Biochemist: The site on this DUF3617 family protein mixes acidic side chains with aromatic and aliphatic ones. How does a nanobody cover the greasy parts without stranding those charges away from water?

The target is: MVSAILATAEALPASAGQGRLPEALTGLWATEAASCAKPDNDDRVEITRDRIEFFAASCRIDALRQTKAGDYRMDETCEAEGEADAIAGRLIVKGRDRIEIRQGETRHALLRCPKPAAAARSNLQ

The starting nanobody is: DVQLVESGGGLVQPGGSLRLSCAASESIPWWYSMAWYRQGPGEQRELVAVIRFAGVTKYADSVKGRFTISRDNAKNMVYLLMSNLRPEDTAVYYCNRRGKDPWGQGTQVTVSS

Predicted complex (target, then binder):
């Protein structure tokens, strides 16, 4: 009886194995607009579908689960200062061009930087 | 160029508790590790606790379960909560960016009846 209920683990069919954020979230982000044009600023964050790159830390997204629209839970492996740690992370969409990334008690409120030559990525809902 | 000022030390009886504070003169990026070290009389400075990227903590075996390191990035503060103190915890305590110069003056903790 209980085992048959636990077989409904199919409720998370492929989420853990993909580790991929939506394409619409990829690109350059920063804590303030002025930093977007300053390539060496330490408040810039580059997001790819499977990585979040901070100034001095690189995080691979090993698993991703969306708990509701615009709310992503991430299992990350982050390398900083020559060492790697397993980190539980969260990305929350706050608006079309605004997100918050949380890691432990650390919060990063970020705004989207425009891309060179073409500002719009049409896949962000 | 970052100045670190330790405070909160004092004289305490065995079994007591103290909370050490470390104030940084400017923002320390959250991805840098911060650590507490201690140096007893005639001894070398030893690592006591470290708090790493995203709040991962590690402790020397001698203090594990009794000491807790934490940080508040918004206030540029690092803390060491020490409980169940023992005479061998007597030392000058320093906070530091994982062994990098310069060091602060430290704060004295004396555990004695």
């Amino acid at each position: 009886m209980v085992s048959a209920i636990l077989a409904t683990a199919e409720a998370l069919p492929a989420s853990a194995g993909q580790g991929r954020l939506p394409e619409a979230l990829t690109g350059l982000w920063a804590t303030e607009a002025a930093s977007c044009a300053k390539p060496d600023n330490d408040d810039r964050v580059e997001i790819t579908r499977d990585r979040i790159e901070f100034f001095a830390a690189s995080c691979r997204i090993d698993a991703l689960r969306q708990t509701k629209a615009g709310d992503y839970r991430m299992d990350e492996t982050c390398e900083a200062e020559g060492e790697a740690d397993a980190i539980a992370g969260r990305l929350i969409v706050k608006g079309r061009d605004r997100i918050e990334i949380r890691q432990g008690e650390t919060r990063h409120a970020l705004l989207r930087c425009p891309k060179p030559a073409a500002a719009a990525r049409s896949n962000l809902q | 160029d970052v100045q670190l000022v330790e405070s909160g030390g004092g004289l305490v009886q065995p079994g007591g508790s103290l909370r050490l504070s470390c104030a940084a003169s400017e923002s320390i990026p959250w991805w840098y590790s911060m650590a507490w070290y201690r140096q007893g009389p005639g001894e070398q400075r030893e690592l006591v606790a470290v708090i790493r990227f995203a709040g991962v903590t590690k402790y020397a075996d001698s203090v594990k379960g009794r000491f807790t390191i934490s940080r508040d990035n918004a206030k540029n503060m690092v803390y060491l909560l020490m409980s169940n103190l023992r005479p061998e915890d007597t030392a000058v305590y320093y906070c530091n960016r994982r062994g990098k110069d310069p060091w602060g003056q430290g704060t004295q903790v004396t555990v004695s009846s």

Structural biologist: The structures and binding changes here are all computed, not measured. Numbering runs sequentially along each chain, with no antibody scheme. At the start, the binder's CDR1 and CDR2 loops make most of the contacts, and CDR3 adds a salt bridge.

Biochemist: Take Tyr32Ile + Ser33Asn + Phe53Val. In the binder, Tyr32 grazes target Glu81, Ser33 hydrogen-bonds to it, and Phe53 lies against target Phe54, Ala57, Cys59, Cys78, Ala80 and Gln103.

Structural biologist: The predicted loss is large, with no reliable pose. Valine may underfill that patch, but the substitutions cannot be judged separately.

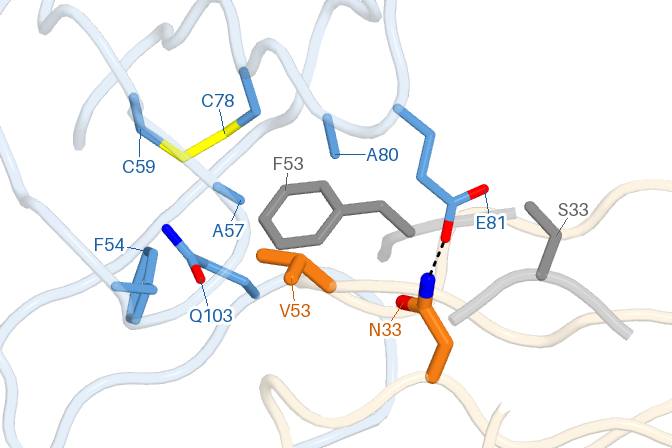
Phe53Val and Ser33Asn near target Phe54, Cys78 and Glu81, with old side chains gray, new ones orange and target residues blue. Here and below, any dashes link polar atoms that lie close in one sampled model; only those that persist from model to model count as bonds in the text.

Biochemist: What about Tyr32Thr + Ser33Tyr + Arg98Thr? Binder Arg98, in CDR3, forms a salt bridge with target Glu83.

Structural biologist: That is predicted to impair binding severely, leaving the placement uncertain. Lost charge pairing and crowding near target Glu81 are both plausible causes.

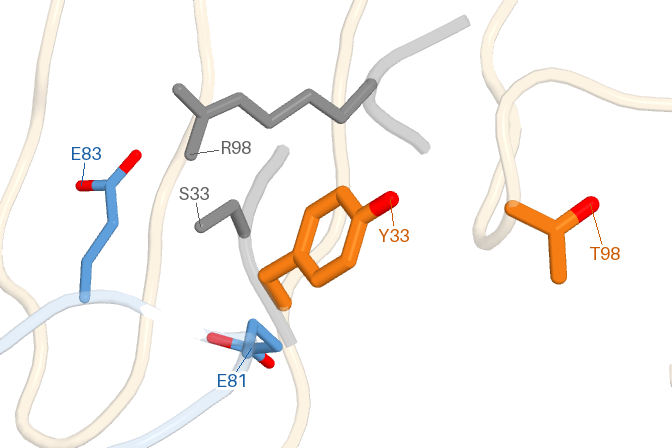
Ser33Tyr and Arg98Thr with target Glu81 and Glu83.

Biochemist: And Ser33Gln alone, replacing the serine that bonds to target Glu81?

Structural biologist: A predicted loss, without a dependable pose. Glutamine can also hydrogen-bond, but its extra length may fit poorly in this version of CDR1.

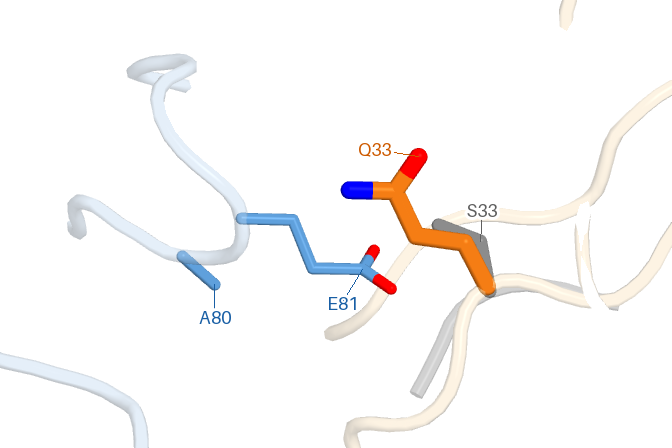
Ser33Gln, overlaid on the earlier pose, with target Ala80 and Glu81.

Biochemist: Gly55Glu adds a charge at a CDR2 position with no persistent target contact.

Structural biologist: Predicted binding is essentially unchanged. The glutamate brushes target Glu105 and Thr106, and binder Val56 picks up target Ile87. The starting sequence remains the working design.

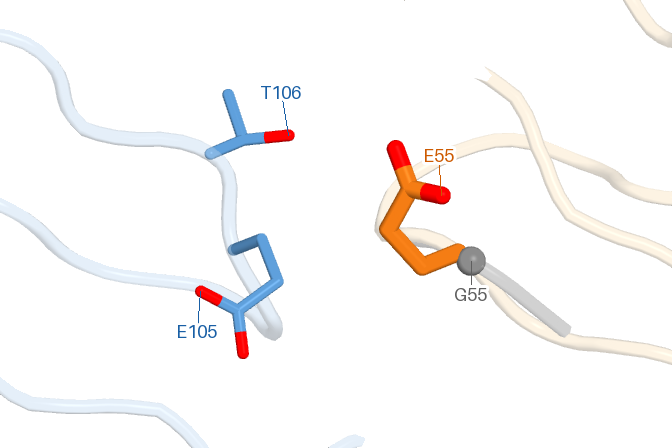
Gly55Glu with target Glu105 and Thr106.

Biochemist: How about Trp30Ser + Phe53Val? Binder Trp30 rests on target Phe54 and His108, and Phe53 covers the patch around target Cys78.

Structural biologist: A large predicted loss, with no convincing arrangement. Removing both aromatic side chains probably sacrifices too much buried nonpolar surface.

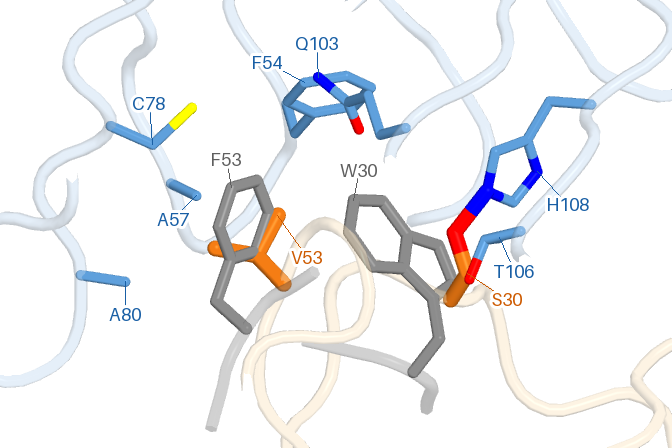
Trp30Ser and Phe53Val with target Phe54, Cys78 and His108.

Biochemist: Trp30Phe + Ser33Gln changes that same tryptophan along with the serine at target Glu81.

Structural biologist: This is predicted to improve binding and becomes the working design. Phe30 keeps target Phe54 and His108, while Gln33 lies against Glu81, with hydrogen bonds involving both backbones. Binder Arg97 gains a salt bridge to Glu81, though binder Arg52 loses its bond to the target's Ala80 backbone. Since Ser33Gln alone was unfavorable, the smaller ring may let the loop accommodate glutamine.

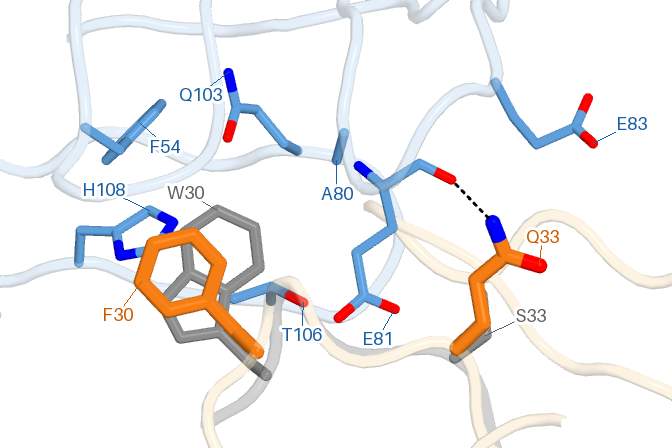
Trp30Phe and Ser33Gln with target Phe54, Glu81 and His108.

Biochemist: Then Tyr32Phe + Gln33Asp? Tyr32 still only skims target Glu81, while Gln33 bonds to it.

Structural biologist: The predicted loss is large and the pose unresolved. Aspartate beside glutamate should be repulsive, although the missing tyrosine hydroxyl could also matter.

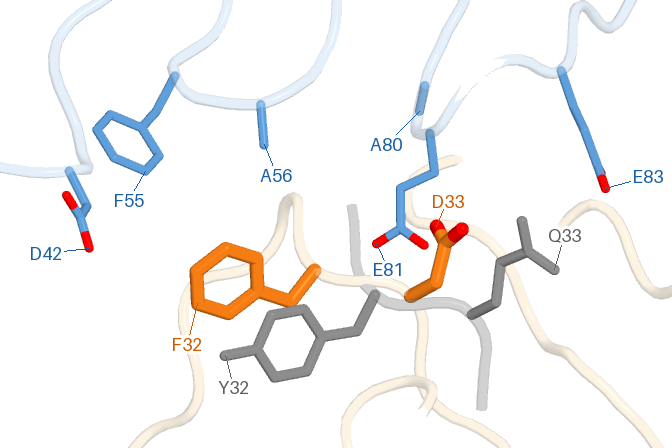
Tyr32Phe and Gln33Asp with target Asp42, Glu81 and Glu83.

Biochemist: Ala54Tyr enlarges a CDR2 residue that sits against target Ile87 and Gln103.

Structural biologist: It is predicted to impair binding. The nanobody adopts a different pose, with the tyrosine on target Cys78 and Ile87. The ring is probably too big for alanine's space.

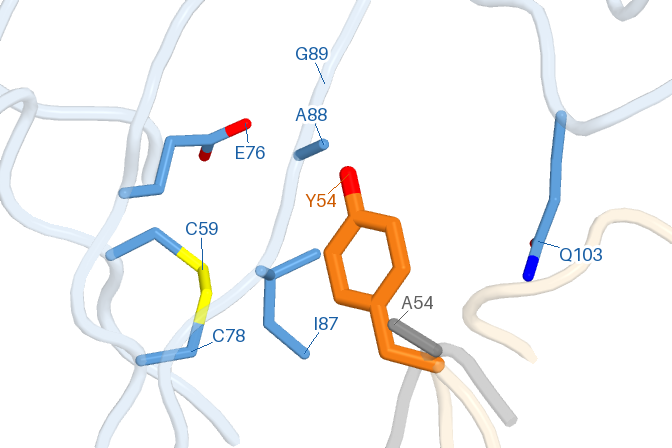
Ala54Tyr with target Cys78, Ile87 and Gln103.

Biochemist: What does Tyr32Gly do, given the tyrosine's marginal contact with target Glu81?

Structural biologist: It brings a large predicted loss, with no trustworthy pose. The contacts don't explain that. Tyr32 may support the shape of CDR1, which glycine would loosen.

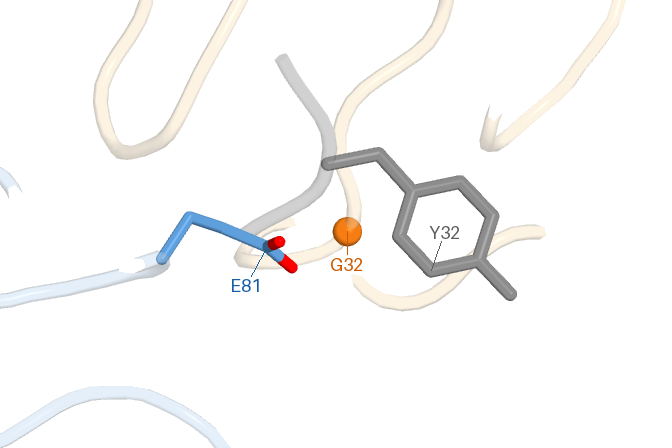
Tyr32Gly with target Glu81.

Biochemist: Consider Arg52Asn. This CDR2 arginine lies along target Glu83 and forms salt bridges with it and Asp85.

Structural biologist: That is predicted to impair binding sharply, and no clear pose emerges. Short, neutral asparagine presumably leaves those carboxylates without a partner.

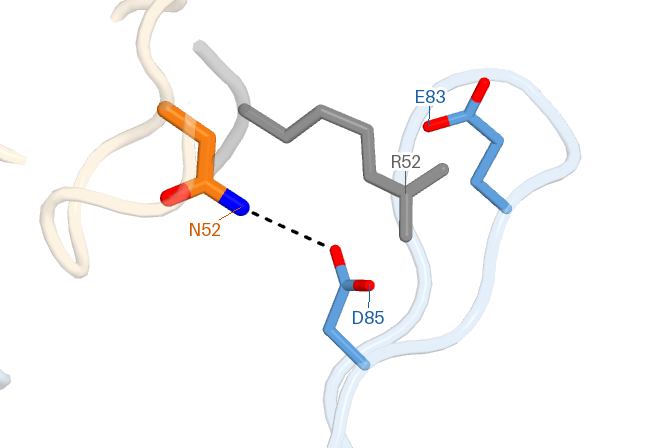
Arg52Asn with target Glu83 and Asp85.

Biochemist: And Arg98Asn? In the working design, Arg98 has only a glancing contact with target Glu83.

Structural biologist: A predicted loss. Asparagine just brushes target Glu81. Positive charge may help near these acids even without a steady salt bridge.

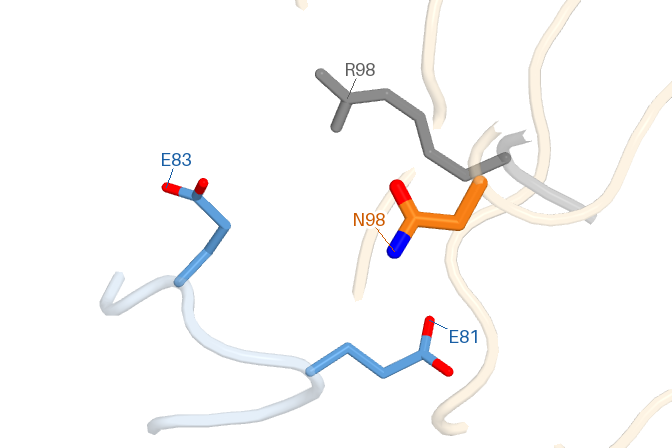
Arg98Asn with target Glu81 and Glu83.

Biochemist: Now Phe30Gln + Ala54Ser + Val56Lys. These binder residues meet target Phe54 and His108, Ile87 and Gln103, and Asp85, respectively.

Structural biologist: The predicted loss is large, with no settled placement. Each substitution makes a nonpolar contact residue polar, which may undermine packing, but none is isolated.

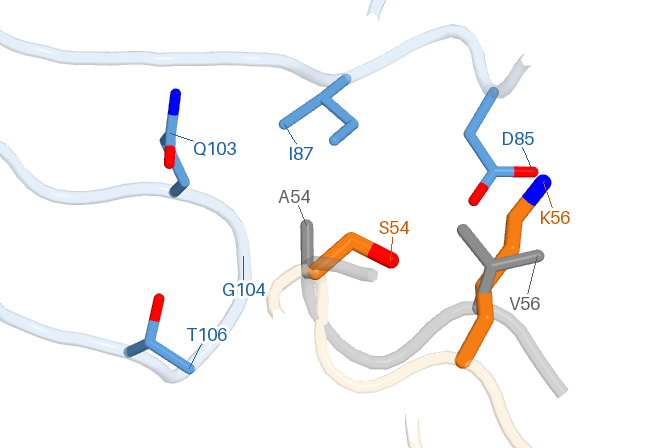
Ala54Ser and Val56Lys with target Asp85, Ile87 and Gln103.

Biochemist: Phe30Arg + Val56Leu alters the ring on target Phe54 and His108 and the valine on Asp85.

Structural biologist: It is predicted to impair binding greatly, and the pose is undetermined. Arginine may replace aromatic packing poorly, or leucine may be too long.

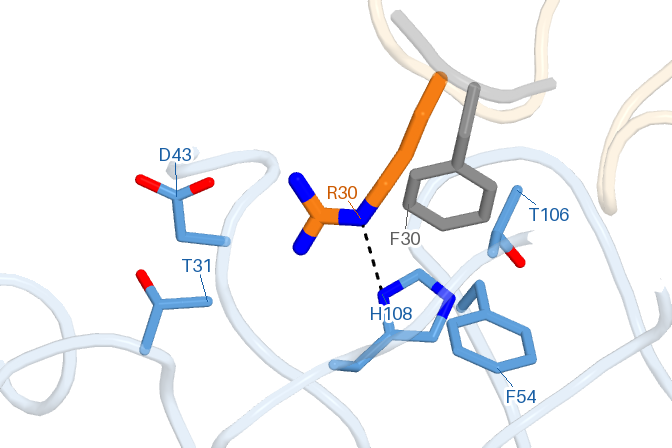
Phe30Arg with target Phe54, Thr106 and His108.

Biochemist: What of Phe53Met + Val56Phe, at the target's Cys78 patch and Asp85?

Structural biologist: A large predicted loss, lacking a credible pose. Both positions stay hydrophobic, so shape is the likelier problem, though either could be responsible.

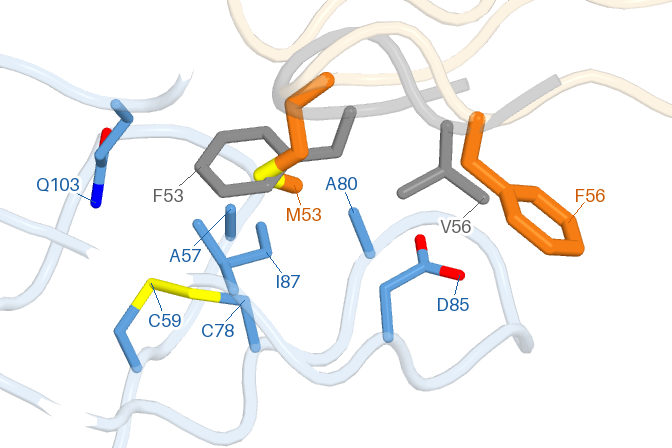
Phe53Met and Val56Phe with target Cys78, Asp85 and Ile87.

Biochemist: Pro29Arg changes a CDR1 residue that makes no regular contact with the target.

Structural biologist: That gives a predicted gain and joins the working design. Arg29 forms a salt bridge with target Asp42, apparently extending the interface to an available charge.

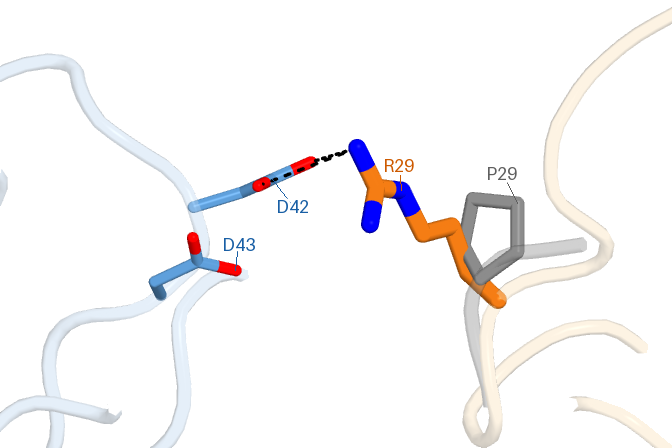
Pro29Arg with target Asp42 and Asp43.

Biochemist: And Val56Arg, where the valine rests on target Asp85?

Structural biologist: It is predicted to impair binding heavily, with no reliable placement. Binder Arg52 already pairs with that aspartate, and room may be limited. Every larger residue at 56 has accompanied a loss, though only arginine appears alone.

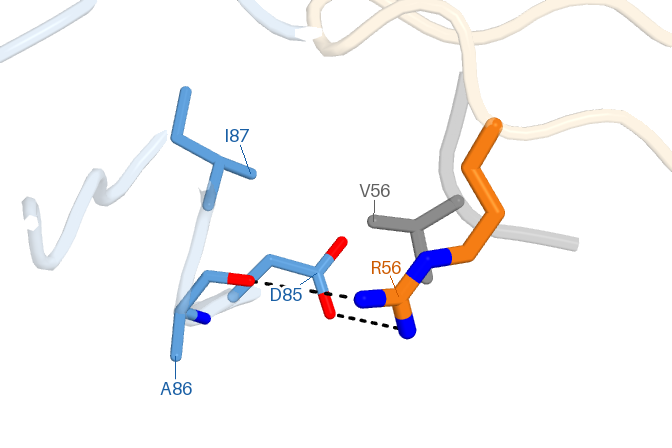
Val56Arg with target Asp85 and Ile87.

Biochemist: Take Ser27Arg + Phe53Leu + Gly55Glu. Binder Ser27, in CDR1, and Gly55 have no lasting contacts, while Phe53 spans its patch, now including target Ile87.

Structural biologist: This is predicted to improve binding, and all three carry forward. Arg27 grazes target Asp43, Leu53 retains only Cys78, and Glu55 lies against Glu105, hydrogen-bonding to its backbone. That bond and the added positive charge may offset the reduced packing. Gly55Glu alone was neutral in the starting design, so no substitution can take sole credit.

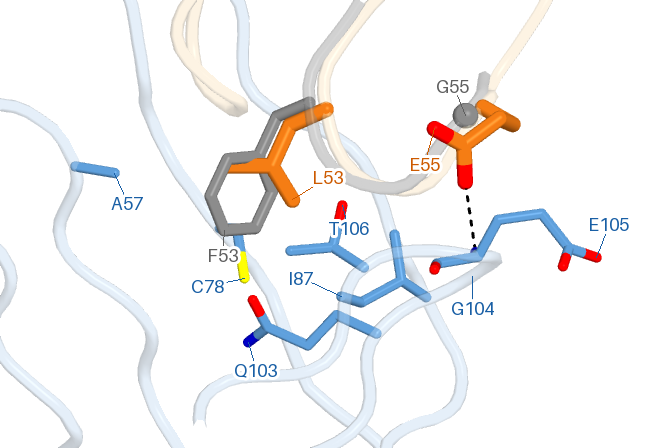
Phe53Leu and Gly55Glu with target Cys78, Gln103 and Glu105.

Biochemist: What about Arg29Tyr, replacing the partner of target Asp42?

Structural biologist: A large predicted loss. The pose shifts, and tyrosine settles on target Thr31 and His108. Binder Phe30 trades target Thr106 for Ile101 and Gln103, while binder Trp31 trades target Ala56 and Glu81 for Phe54. The salt bridge probably helped hold CDR1 in register.

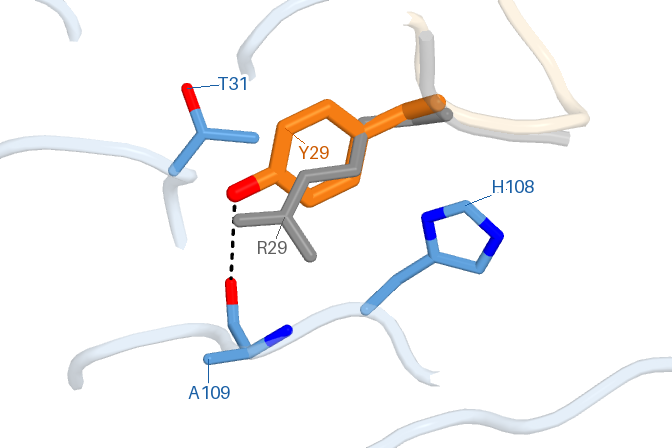
Arg29Tyr, with the old binder overlaid on the new pose, near target Thr31 and His108.

Biochemist: Which design comes out best overall?

Structural biologist: The one carrying Ser27Arg + Pro29Arg + Trp30Phe + Ser33Gln + Phe53Leu + Gly55Glu. It shows a large predicted gain over the start, with a confidently modelled interface.

Its sequence is: DVQLVESGGGLVQPGGSLRLSCAASERIRFWYQMAWYRQGPGEQRELVAVIRLAEVTKYADSVKGRFTISRDNAKNMVYLLMSNLRPEDTAVYYCNRRGKDPWGQGTQVTVSS

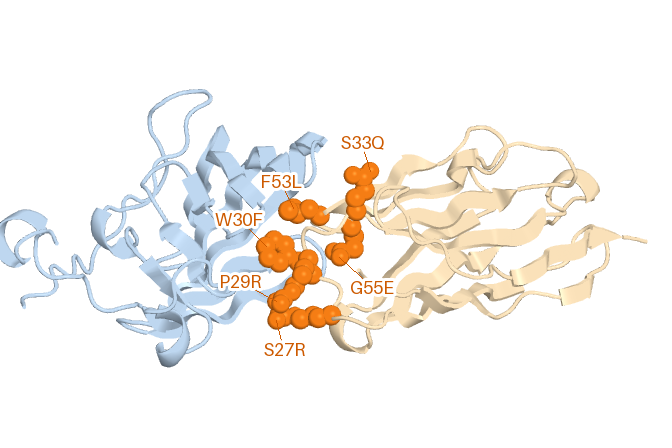
The final complex, with the target pale blue, the binder pale orange and side chains that differ from the start as orange spheres.

Biochemist: So what does this target want from a binder?

Structural biologist: The predictions favor well-placed positive charges around closely fitted nonpolar contacts. Binder Arg29 pairs with target Asp42, Arg52 with Glu83 and Asp85, and Arg97 with Glu81, and Arg98 is worth keeping nearby. An aromatic at binder position 30 covers target Phe54 and His108, with phenylalanine favored alongside Gln33, which bonds to target Glu81. Binder Trp31, never varied, sits on target Asp42, Phe55, Ala56 and Glu81. In CDR2, leucine or phenylalanine at 53 meets target Cys78, small residues suit 54 and 56, and Glu55 can reach the target's Glu105 backbone.

The predictions argue against removing Arg29 or Arg52, stripping away Tyr32, adding bulk at 54 or 56 and, less certainly, placing an acid at 33. Even on this acidic surface, an added arginine is favored only where it seems to have room.